The target is the bacterial Mu-like prophage protein gp37: MTPYADNILACYPALIERLAAVPGVKRVLEAPDLEALAADRRIRPDDGAVYLVFDGFTPAETAGNAANLALKLSFSVILAKRQYAPNKMQYGQDGAGETLTALIRAMQGFVPKNADGQSLAAAPFSARAALPITYDEGYAFFPLRFETSVVITMKRR

The starting binder is a nanobody of 123 residues: QVQLVESGGGLVQAGGSLRLSCAASGFTGTIPAMGWYRQAPGKEREFVAAIFRSGSSSYYADSVKGRFTISRDNAKNTVYLQMNSLKPEDTAVYYCAVSDYYGNVYGQDYDYWGQGTQVTVSS

Computed backbone of the complex, before any changes:
């Protein structure tokens, strides 16, 4: 039985650890969504913090038969970069482009596995269209998006 | 209060083995990242190995890959470094490091550091 048969988020710890190993990433944190992250005045992100959001799931276009259900899982990977001055938040911030590139390289084609070498998802992660950059209180947030899939086998009852 | 207690250092002949241990106390729950660094006299402190909470994500410096194995016991918040096929160039003070967040394992950004244990490889 695959690890995701009873846990559609079986890949989640491996995803955190993958992101934490990316050059330029200061730390990996969780957030409910980008808007909540930007609105939480108690949070002072580090330059290079990455916020991970599970965006939910949808049935795949070729969803399975009554015995199997395929789900596409969506994740936002949001890089926070310090904005040092007005008009310097553009794409010329030190290291932002390099870190975004490293994040994309780490995630495109990533096959999460457990210690036993079993796949934690039914497909490699793949990039999706990013969301618009959000600016708040001296930081820019770059919301990258990625998807994978899992297959749930239905019990007969 | 956070404390890191290192053990297992010493003098060993080239080709020999040592096992370092580092017990971390003062944490609530399982520590996200644990690692080992080393510093030889006159050199900068360098990365040796790191391991994340799951135990399946471990990282090594090229100079030790294949010879050293990092592992951890999450129940004891203890990290180990099994060092095999030791060479004179492995002589250094070995430092345990831990972090209570997931972050860049190759850098020097760990939150807490041990006092270090001497490893000397003779011959």
């Amino acid at each position: 039985m695959t690890p995701y048969a009873d846990n559609i988020l079986a890949c989640y710890p491996a995803l955190i650890e993958r992101l934490a190993a990316v050059p330029g990433v200061k730390r990996v944190l969780e957030a409910p969504d980008l808007e909540a992250l930007a609105a939480d005045r108690r949070i002072r992100p580090d330059d290079g913090a990455v916020y991970l959001v599970f965006d939910g799931f949808t049935p795949a276009e070729t969803a399975g038969n009554a015995a199997n259900l395929a789900l596409k899982l969506s994740f936002s990977v949001i890089l926070a970069k310090r904005q040092y001055a007005p008009n310097k938040m553009q794409y010329g911030q030190d290291g932002a482009g390099e870190t975004l590139t490293a994040l994309i390289r780490a995630m495109q084609g990533f096959v999460p596995k457990n210690a036993d070498g079993q796949s934690l998802a039914a497909a490699p992660f793949s990039a999706r269209a990013a969301l618009p950059i959000t600016y708040d209180e001296g930081y820019a947030f770059f919301p990258l998006r990625f998807e994978t899939s899992v297959v749930i086998t239905m019990k007969r009852r | 209060q956070v404390q890191l207690v290192e053990s297992g250092g010493g003098l060993v002949q080239a080709g020999g083995s040592l096992r370092l241990s580092c017990a971390a106390s003062g944490f609530t729950g399982t520590i996200p990242a644990m690692g080992w660094y080393r510093q030889a006299p006159g050199k900068e402190r360098e990365f040796v190995a790191a391991i994340f909470r799951s135990g399946s994500s471990s990282y090594y410096a090229d100079s030790v890959k294949g010879r050293f194995t990092i592992s951890r016991d999450n129940a004891k918040n203890t990290v180990y470094l099994q060092m095999n096929s030791l060479k004179p160039e492995d002589t250094a003070v070995y430092y345990c490091a831990v972090s209570d967040y997931y972050g860049n394992v190759y850098g020097q950004d760990y939150d807490y550091w041990g006092q270090g244990t001497q490893v000397t490889v003779s011959s």

The site on the target comprises a helical stretch from Pro13 to Ala21, the following loop from Val22 to Val28, and a second loop from Lys113 to Ala115. The helix mixes nonpolar residues with charged Glu17 and Arg18, and the first loop carries basic Lys26 and Arg27. Numbering is sequential along each chain and follows no antibody scheme. All structures and binding effects here are computed, not measured, and may be mistaken.

The first design puts tryptophan in place of Tyr102, in the binder's CDR3 loop. The starting nanobody, which serves as the working design, has no reliable placement on the target, so the tyrosine has no known partners. The predicted effect on binding is unfavorable. The variant cannot be placed either, leaving no contacts to explain the result.

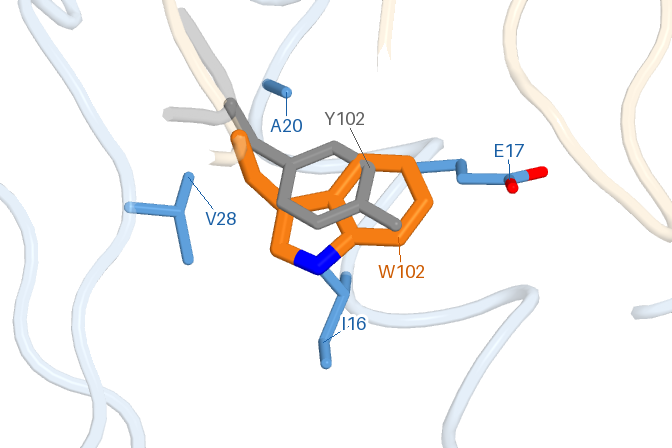
Tryptophan (orange) in place of binder Tyr102 (gray), with target Ile16, Glu17, Ala20 and Val28 in blue. Each close-up shows one of several predicted models, with close polar atoms joined by dashes; the text goes by what most predictions agree on, which may be fewer bonds.

Another CDR3 design has glutamine in place of Asp109, whose contacts are likewise undefined. In this variant, the modelled interaction with the target is weakened. The lost negative charge may matter near a basic target loop, but with the pose still uncertain this is conjecture.

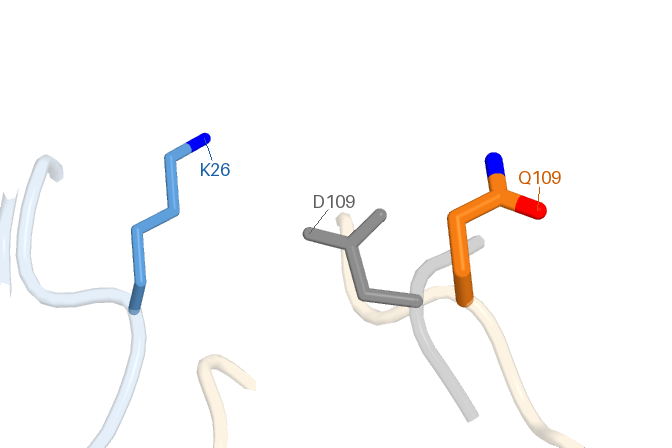
Glutamine in place of binder Asp109, with target Lys26.

In CDR2, asparagine in place of Ser54, lysine in place of Ser57 and tryptophan in place of Tyr59 enter together, at positions with no established contacts. Relative to the working design, they are predicted to weaken the association. No dependable binding geometry emerges, and the loss cannot be assigned to any one substitution.

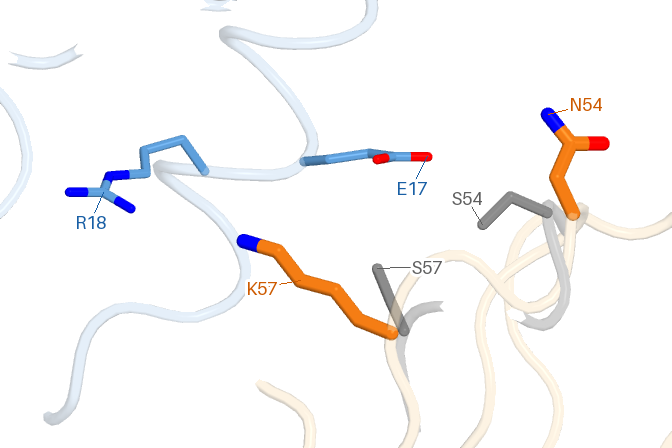
Asparagine and lysine in place of binder Ser54 and Ser57, with target Glu17 and Arg18 and the old binder laid onto the new pose.

The next design has aspartate in place of Ser54 and glutamate in place of Tyr101, again with no prior contacts to go on. Carrying these acidic residues, the computed complex appears less stable than that of the working design. Its arrangement remains unresolved and offers no explanation. The starting sequence stays.

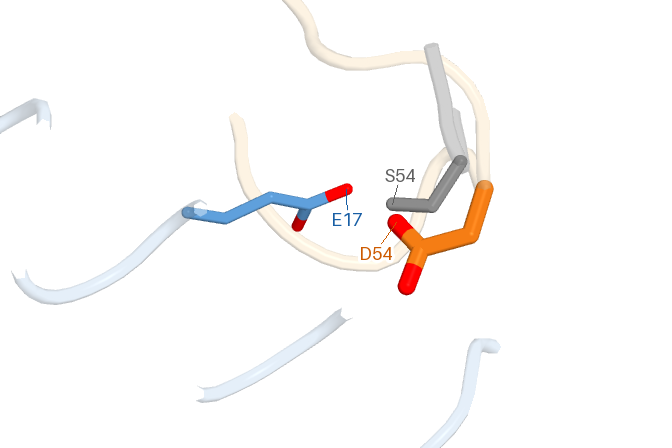
Aspartate in place of binder Ser54, with target Glu17.

Isoleucine in place of Gly103 puts a branched, nonpolar side chain where CDR3 had none. With this substitution, predicted binding is far stronger than for the working design. The nanobody now adopts a well-defined pose, with Ile103 resting against target Arg27. That contact may help, and replacing flexible glycine may also restrict the loop to shapes that fit the site. This becomes the working design.

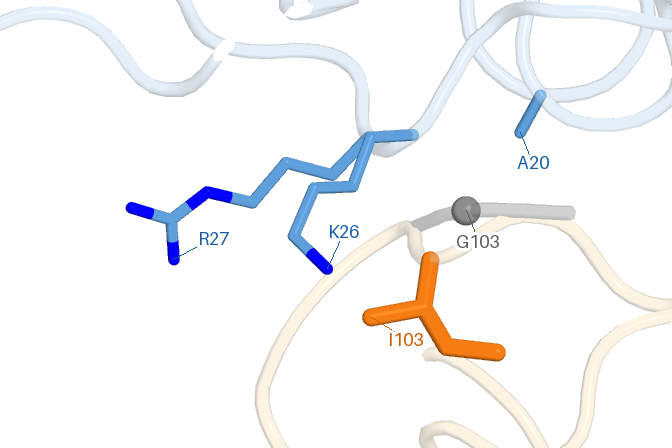
Isoleucine in place of binder Gly103, with target Ala20, Lys26 and Arg27.

Arginine in place of Phe52 changes a CDR2 residue that lies against Glu17 and Ala20 of the target helix. The predicted verdict is strongly unfavorable, and the defined pose is lost. Although arginine could in principle pair with the glutamate, this spot seems to need a nonpolar ring over the alanine methyl group and the glutamate's carbon chain.

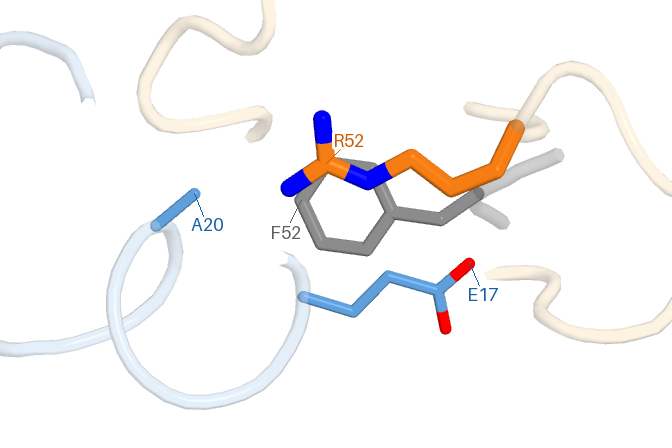
Arginine in place of binder Phe52, with target Glu17 and Ala20.

Lysine in place of Phe52 is next combined with valine in place of Tyr102. The phenylalanine covers target Glu17 and Ala20, while the tyrosine contacts target Ile16 and Glu17 and pairs its backbone with that of target Val28. In this variant, the computed interaction is greatly weakened, and no reliable pose remains. Removing both aromatic rings probably strips nonpolar cover from the helix, though their separate costs are unknown.

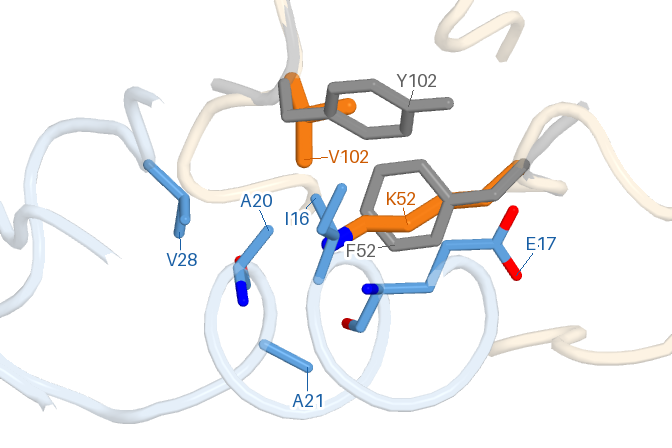
Lysine and valine in place of binder Phe52 and Tyr102, laid onto the earlier pose, with target Ile16, Glu17, Ala20, Ala21 and Val28.

Phenylalanine in place of Tyr106 removes the hydroxyl from a CDR3 ring that only grazes target Ala21. Relative to the working design, the predicted association is essentially unaltered. The phenylalanine sits more fully against the alanine, to no evident benefit, and the hydroxyl appears dispensable. Tyr106 is retained.

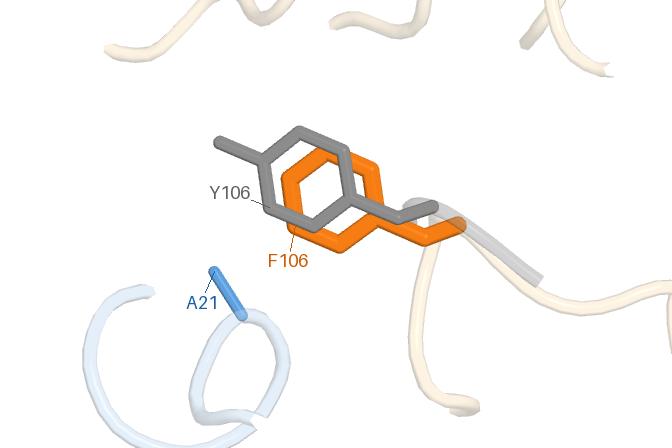
Phenylalanine in place of binder Tyr106, with target Ala21.

The following design has glutamate in place of Ser54, glycine in place of Ser56 and serine in place of Gly107. Ser54 hydrogen-bonds to target Glu17 through both backbone and side chain, Ser56 touches target Asn114, and Gly107 has no persistent partner. Carrying these substitutions, the modelled complex appears less stable. Glu54 and Ser107 make no lasting contact, and Gly56 merely brushes target Glu17. The lost hydrogen bonds to that carboxylate are a plausible cause.

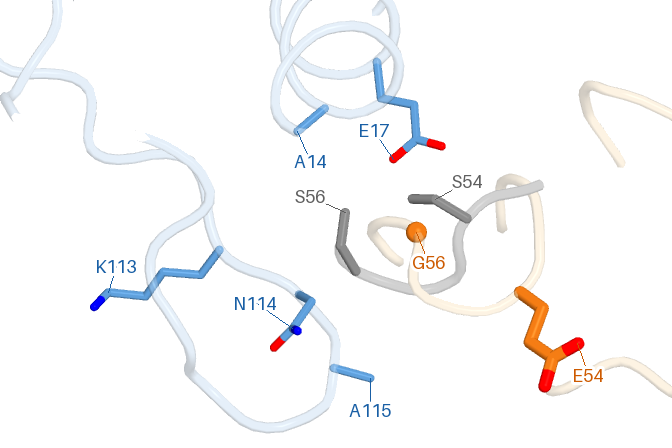
Glutamate and glycine in place of binder Ser54 and Ser56, with target Ala14, Glu17 and Lys113 to Ala115.

A related design again has glutamate in place of Ser54 and glycine in place of Ser56, now with alanine in place of Gly55, which only skims target Ala115. With this set, binding is predicted to be stronger than for the working design. The binder's backbone from Glu54 through Ser57 now hydrogen-bonds to target Glu17, as does the Ser57 side chain, while Tyr102 gives up its contact with that residue. Glu54 leans on target Pro13, and Ala55 meets target Ala14 and bonds backbone to backbone with target Ala115.

The loop appears to cradle the carboxylate, an arrangement that suits the partial positive charge of backbone NH groups. Alanine may favor this turn, but the preceding design also differs at position 107, so its role is not isolated. All three substitutions are carried forward.

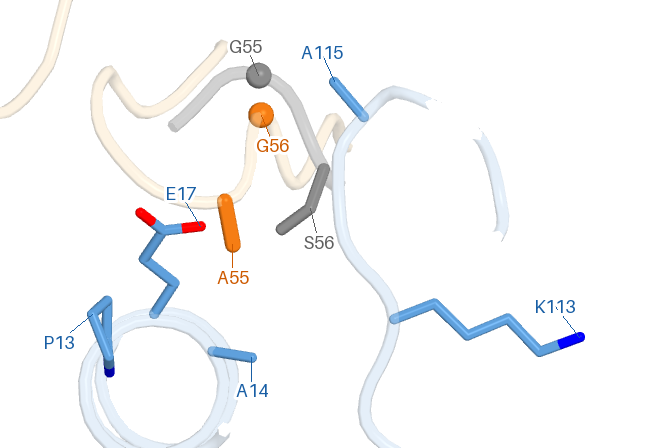
Alanine and glycine in place of binder Gly55 and Ser56, with target Pro13, Ala14, Glu17 and Ala115 and the old binder laid onto the new pose.

Asparagine in place of Tyr102 alters a residue that now lies against target Ile16 and Val28 and shares a backbone hydrogen bond with the latter. The predicted effect is unfavorable. Asn102 keeps the backbone bond but loses the nonpolar contacts. Elsewhere, binder Asn104 gains a hydrogen bond to the target backbone at Ala20, and binder Tyr59 loses one at Glu17. A small polar side chain probably cannot cover the hydrophobic patch as the ring does.

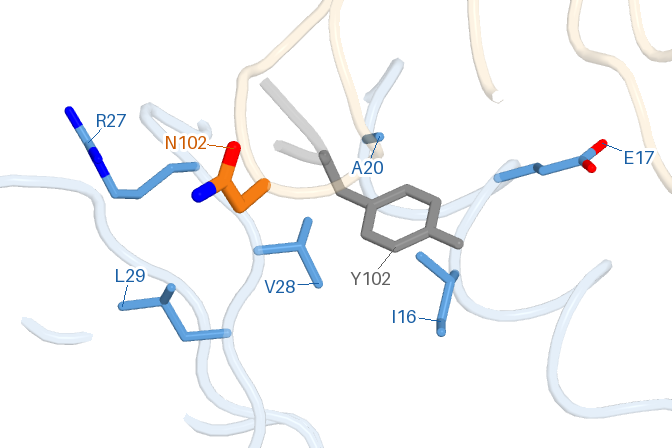
Asparagine in place of binder Tyr102, with target residues including Ile16, Glu17, Ala20 and Val28.

Glutamate in place of Tyr101 now comes alone, replacing a ring in marginal contact with target Arg27. In this variant, the modelled interaction is strengthened. Glu101 forms a salt bridge with that arginine, the likely source of the gain, and joins the working design. The same substitution fared worse earlier, but there it accompanied Asp54 in a binder with no settled pose, which suggests that its value depends on context.

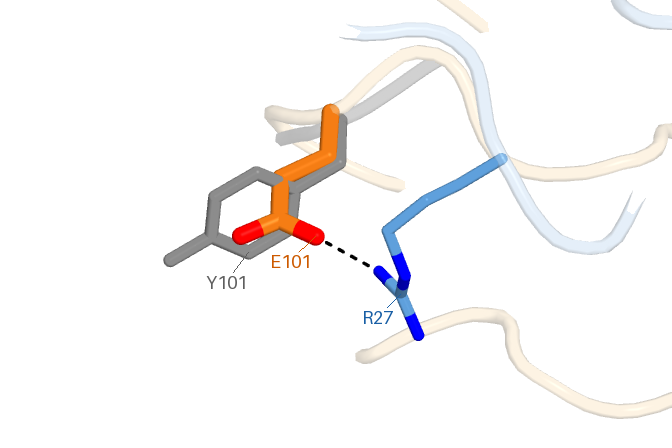
Glutamate in place of binder Tyr101, with target Arg27.

The next design combines proline in place of Glu54, proline in place of Val105 and leucine in place of Gln108. Glu54 and Val105 touch target Pro13 and Ala21, respectively, and their backbones hydrogen-bond to target Glu17 and Ala20; Gln108 has no stable partner. Relative to the working design, the computed association is about the same. The prolines keep the packing but, lacking an amide hydrogen, lose the backbone bonds, and Leu108 finds no partner. Binder Tyr106 leaves target Ala21, while binder Tyr102 gains contact with target Glu17 and binder Asn104 with target Ala20. Gains may offset losses, and the substitutions are not kept.

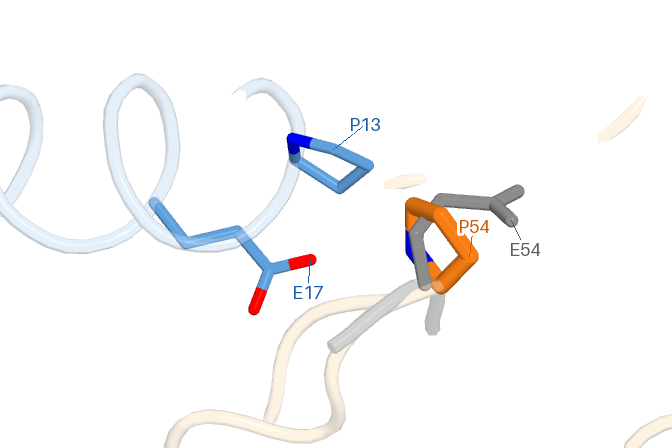
Proline in place of binder Glu54, with target Pro13 and Glu17.

Lysine in place of Pro32, in CDR1, and threonine in place of Asp100, in CDR3, change residues that make no sustained contact with the target. Carrying both, the predicted complex appears more stable than that of the working design. Neither new residue engages the target, and binder Tyr59 loses its hydrogen bond to the backbone of target Glu17, so the contacts do not explain the gain. An indirect effect on loop shape or charge is possible. Both are kept.

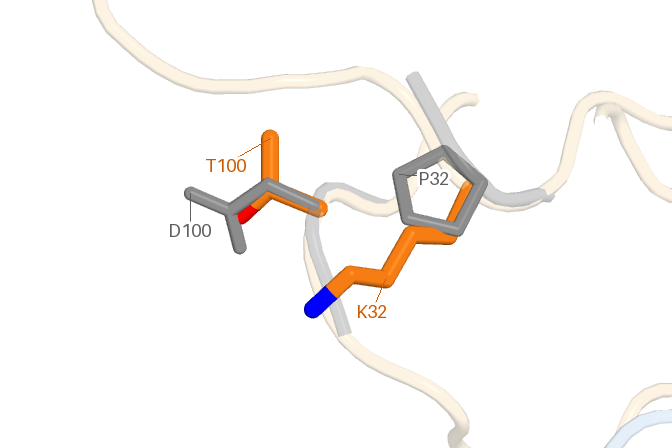
Lysine and threonine in place of binder Pro32 and Asp100, with no target residue near enough to draw.

Lysine in place of Tyr102 is paired with leucine in place of Ile103. The tyrosine still covers target Ile16 and Val28 and keeps its backbone bond, whereas the isoleucine now only lightly touches target Ala20, Lys26 and Arg27. With this pair, expected binding is far weaker than for the working design, and the binder can no longer be placed reliably. A charge on the hydrophobic patch is a likely cause, though leucine may also constrain the loop less than isoleucine does.

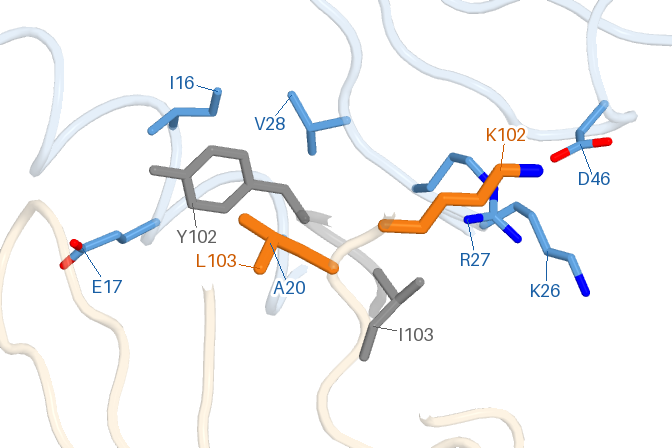
Lysine and leucine in place of binder Tyr102 and Ile103, laid onto the earlier pose, with target residues including Ile16, Ala20, Lys26, Arg27 and Val28.

The best design overall therefore carries Lys32, Glu54, Ala55, Gly56, Thr100, Glu101 and Ile103. Its interface is modelled with confidence, and it is predicted to bind far better than the starting nanobody.

Its sequence is: QVQLVESGGGLVQAGGSLRLSCAASGFTGTIKAMGWYRQAPGKEREFVAAIFREAGSSYYADSVKGRFTISRDNAKNTVYLQMNSLKPEDTAVYYCAVSTEYINVYGQDYDYWGQGTQVTVSS

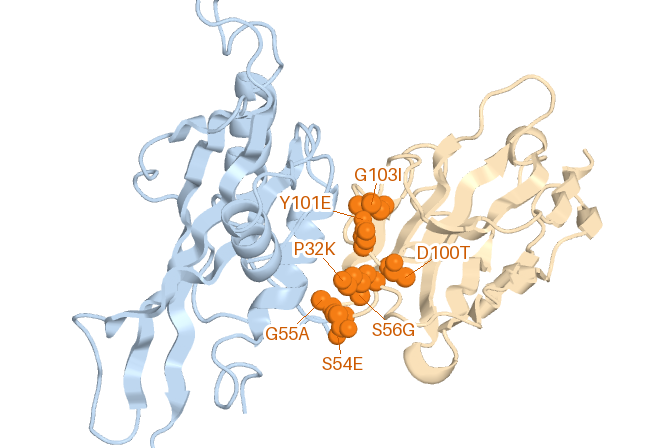
The final complex, with the target pale blue, the binder pale orange and the side chains that differ from the start as orange spheres.

The predictions favor a binder that surrounds target Glu17 with hydrogen-bond donors, here the backbone of residues 54 to 57 and the Ser57 hydroxyl, with small residues at 55 and 56. They favor aromatic cover for the nearby nonpolar surface: Phe52 over target Glu17 and Ala20, Tyr102 over target Ile16 and Val28, and Tyr59 and Tyr106 around target Ala21, with phenylalanine equally acceptable at 106. In CDR3, the backbones of Tyr102, Asn104 and Val105 pair with those of target Val28, Lys26 and Ala20, while acidic Glu101 and Asp109 form salt bridges with target Arg27 and Lys26. Isoleucine is much preferred to glycine at 103, perhaps for the shape it gives the loop.

On the same predictions, the changes to avoid are a positive charge at binder position 52, loss of the acid at 109, and replacement of Tyr102, since every design that alters it fares worse, even the one that keeps an aromatic ring.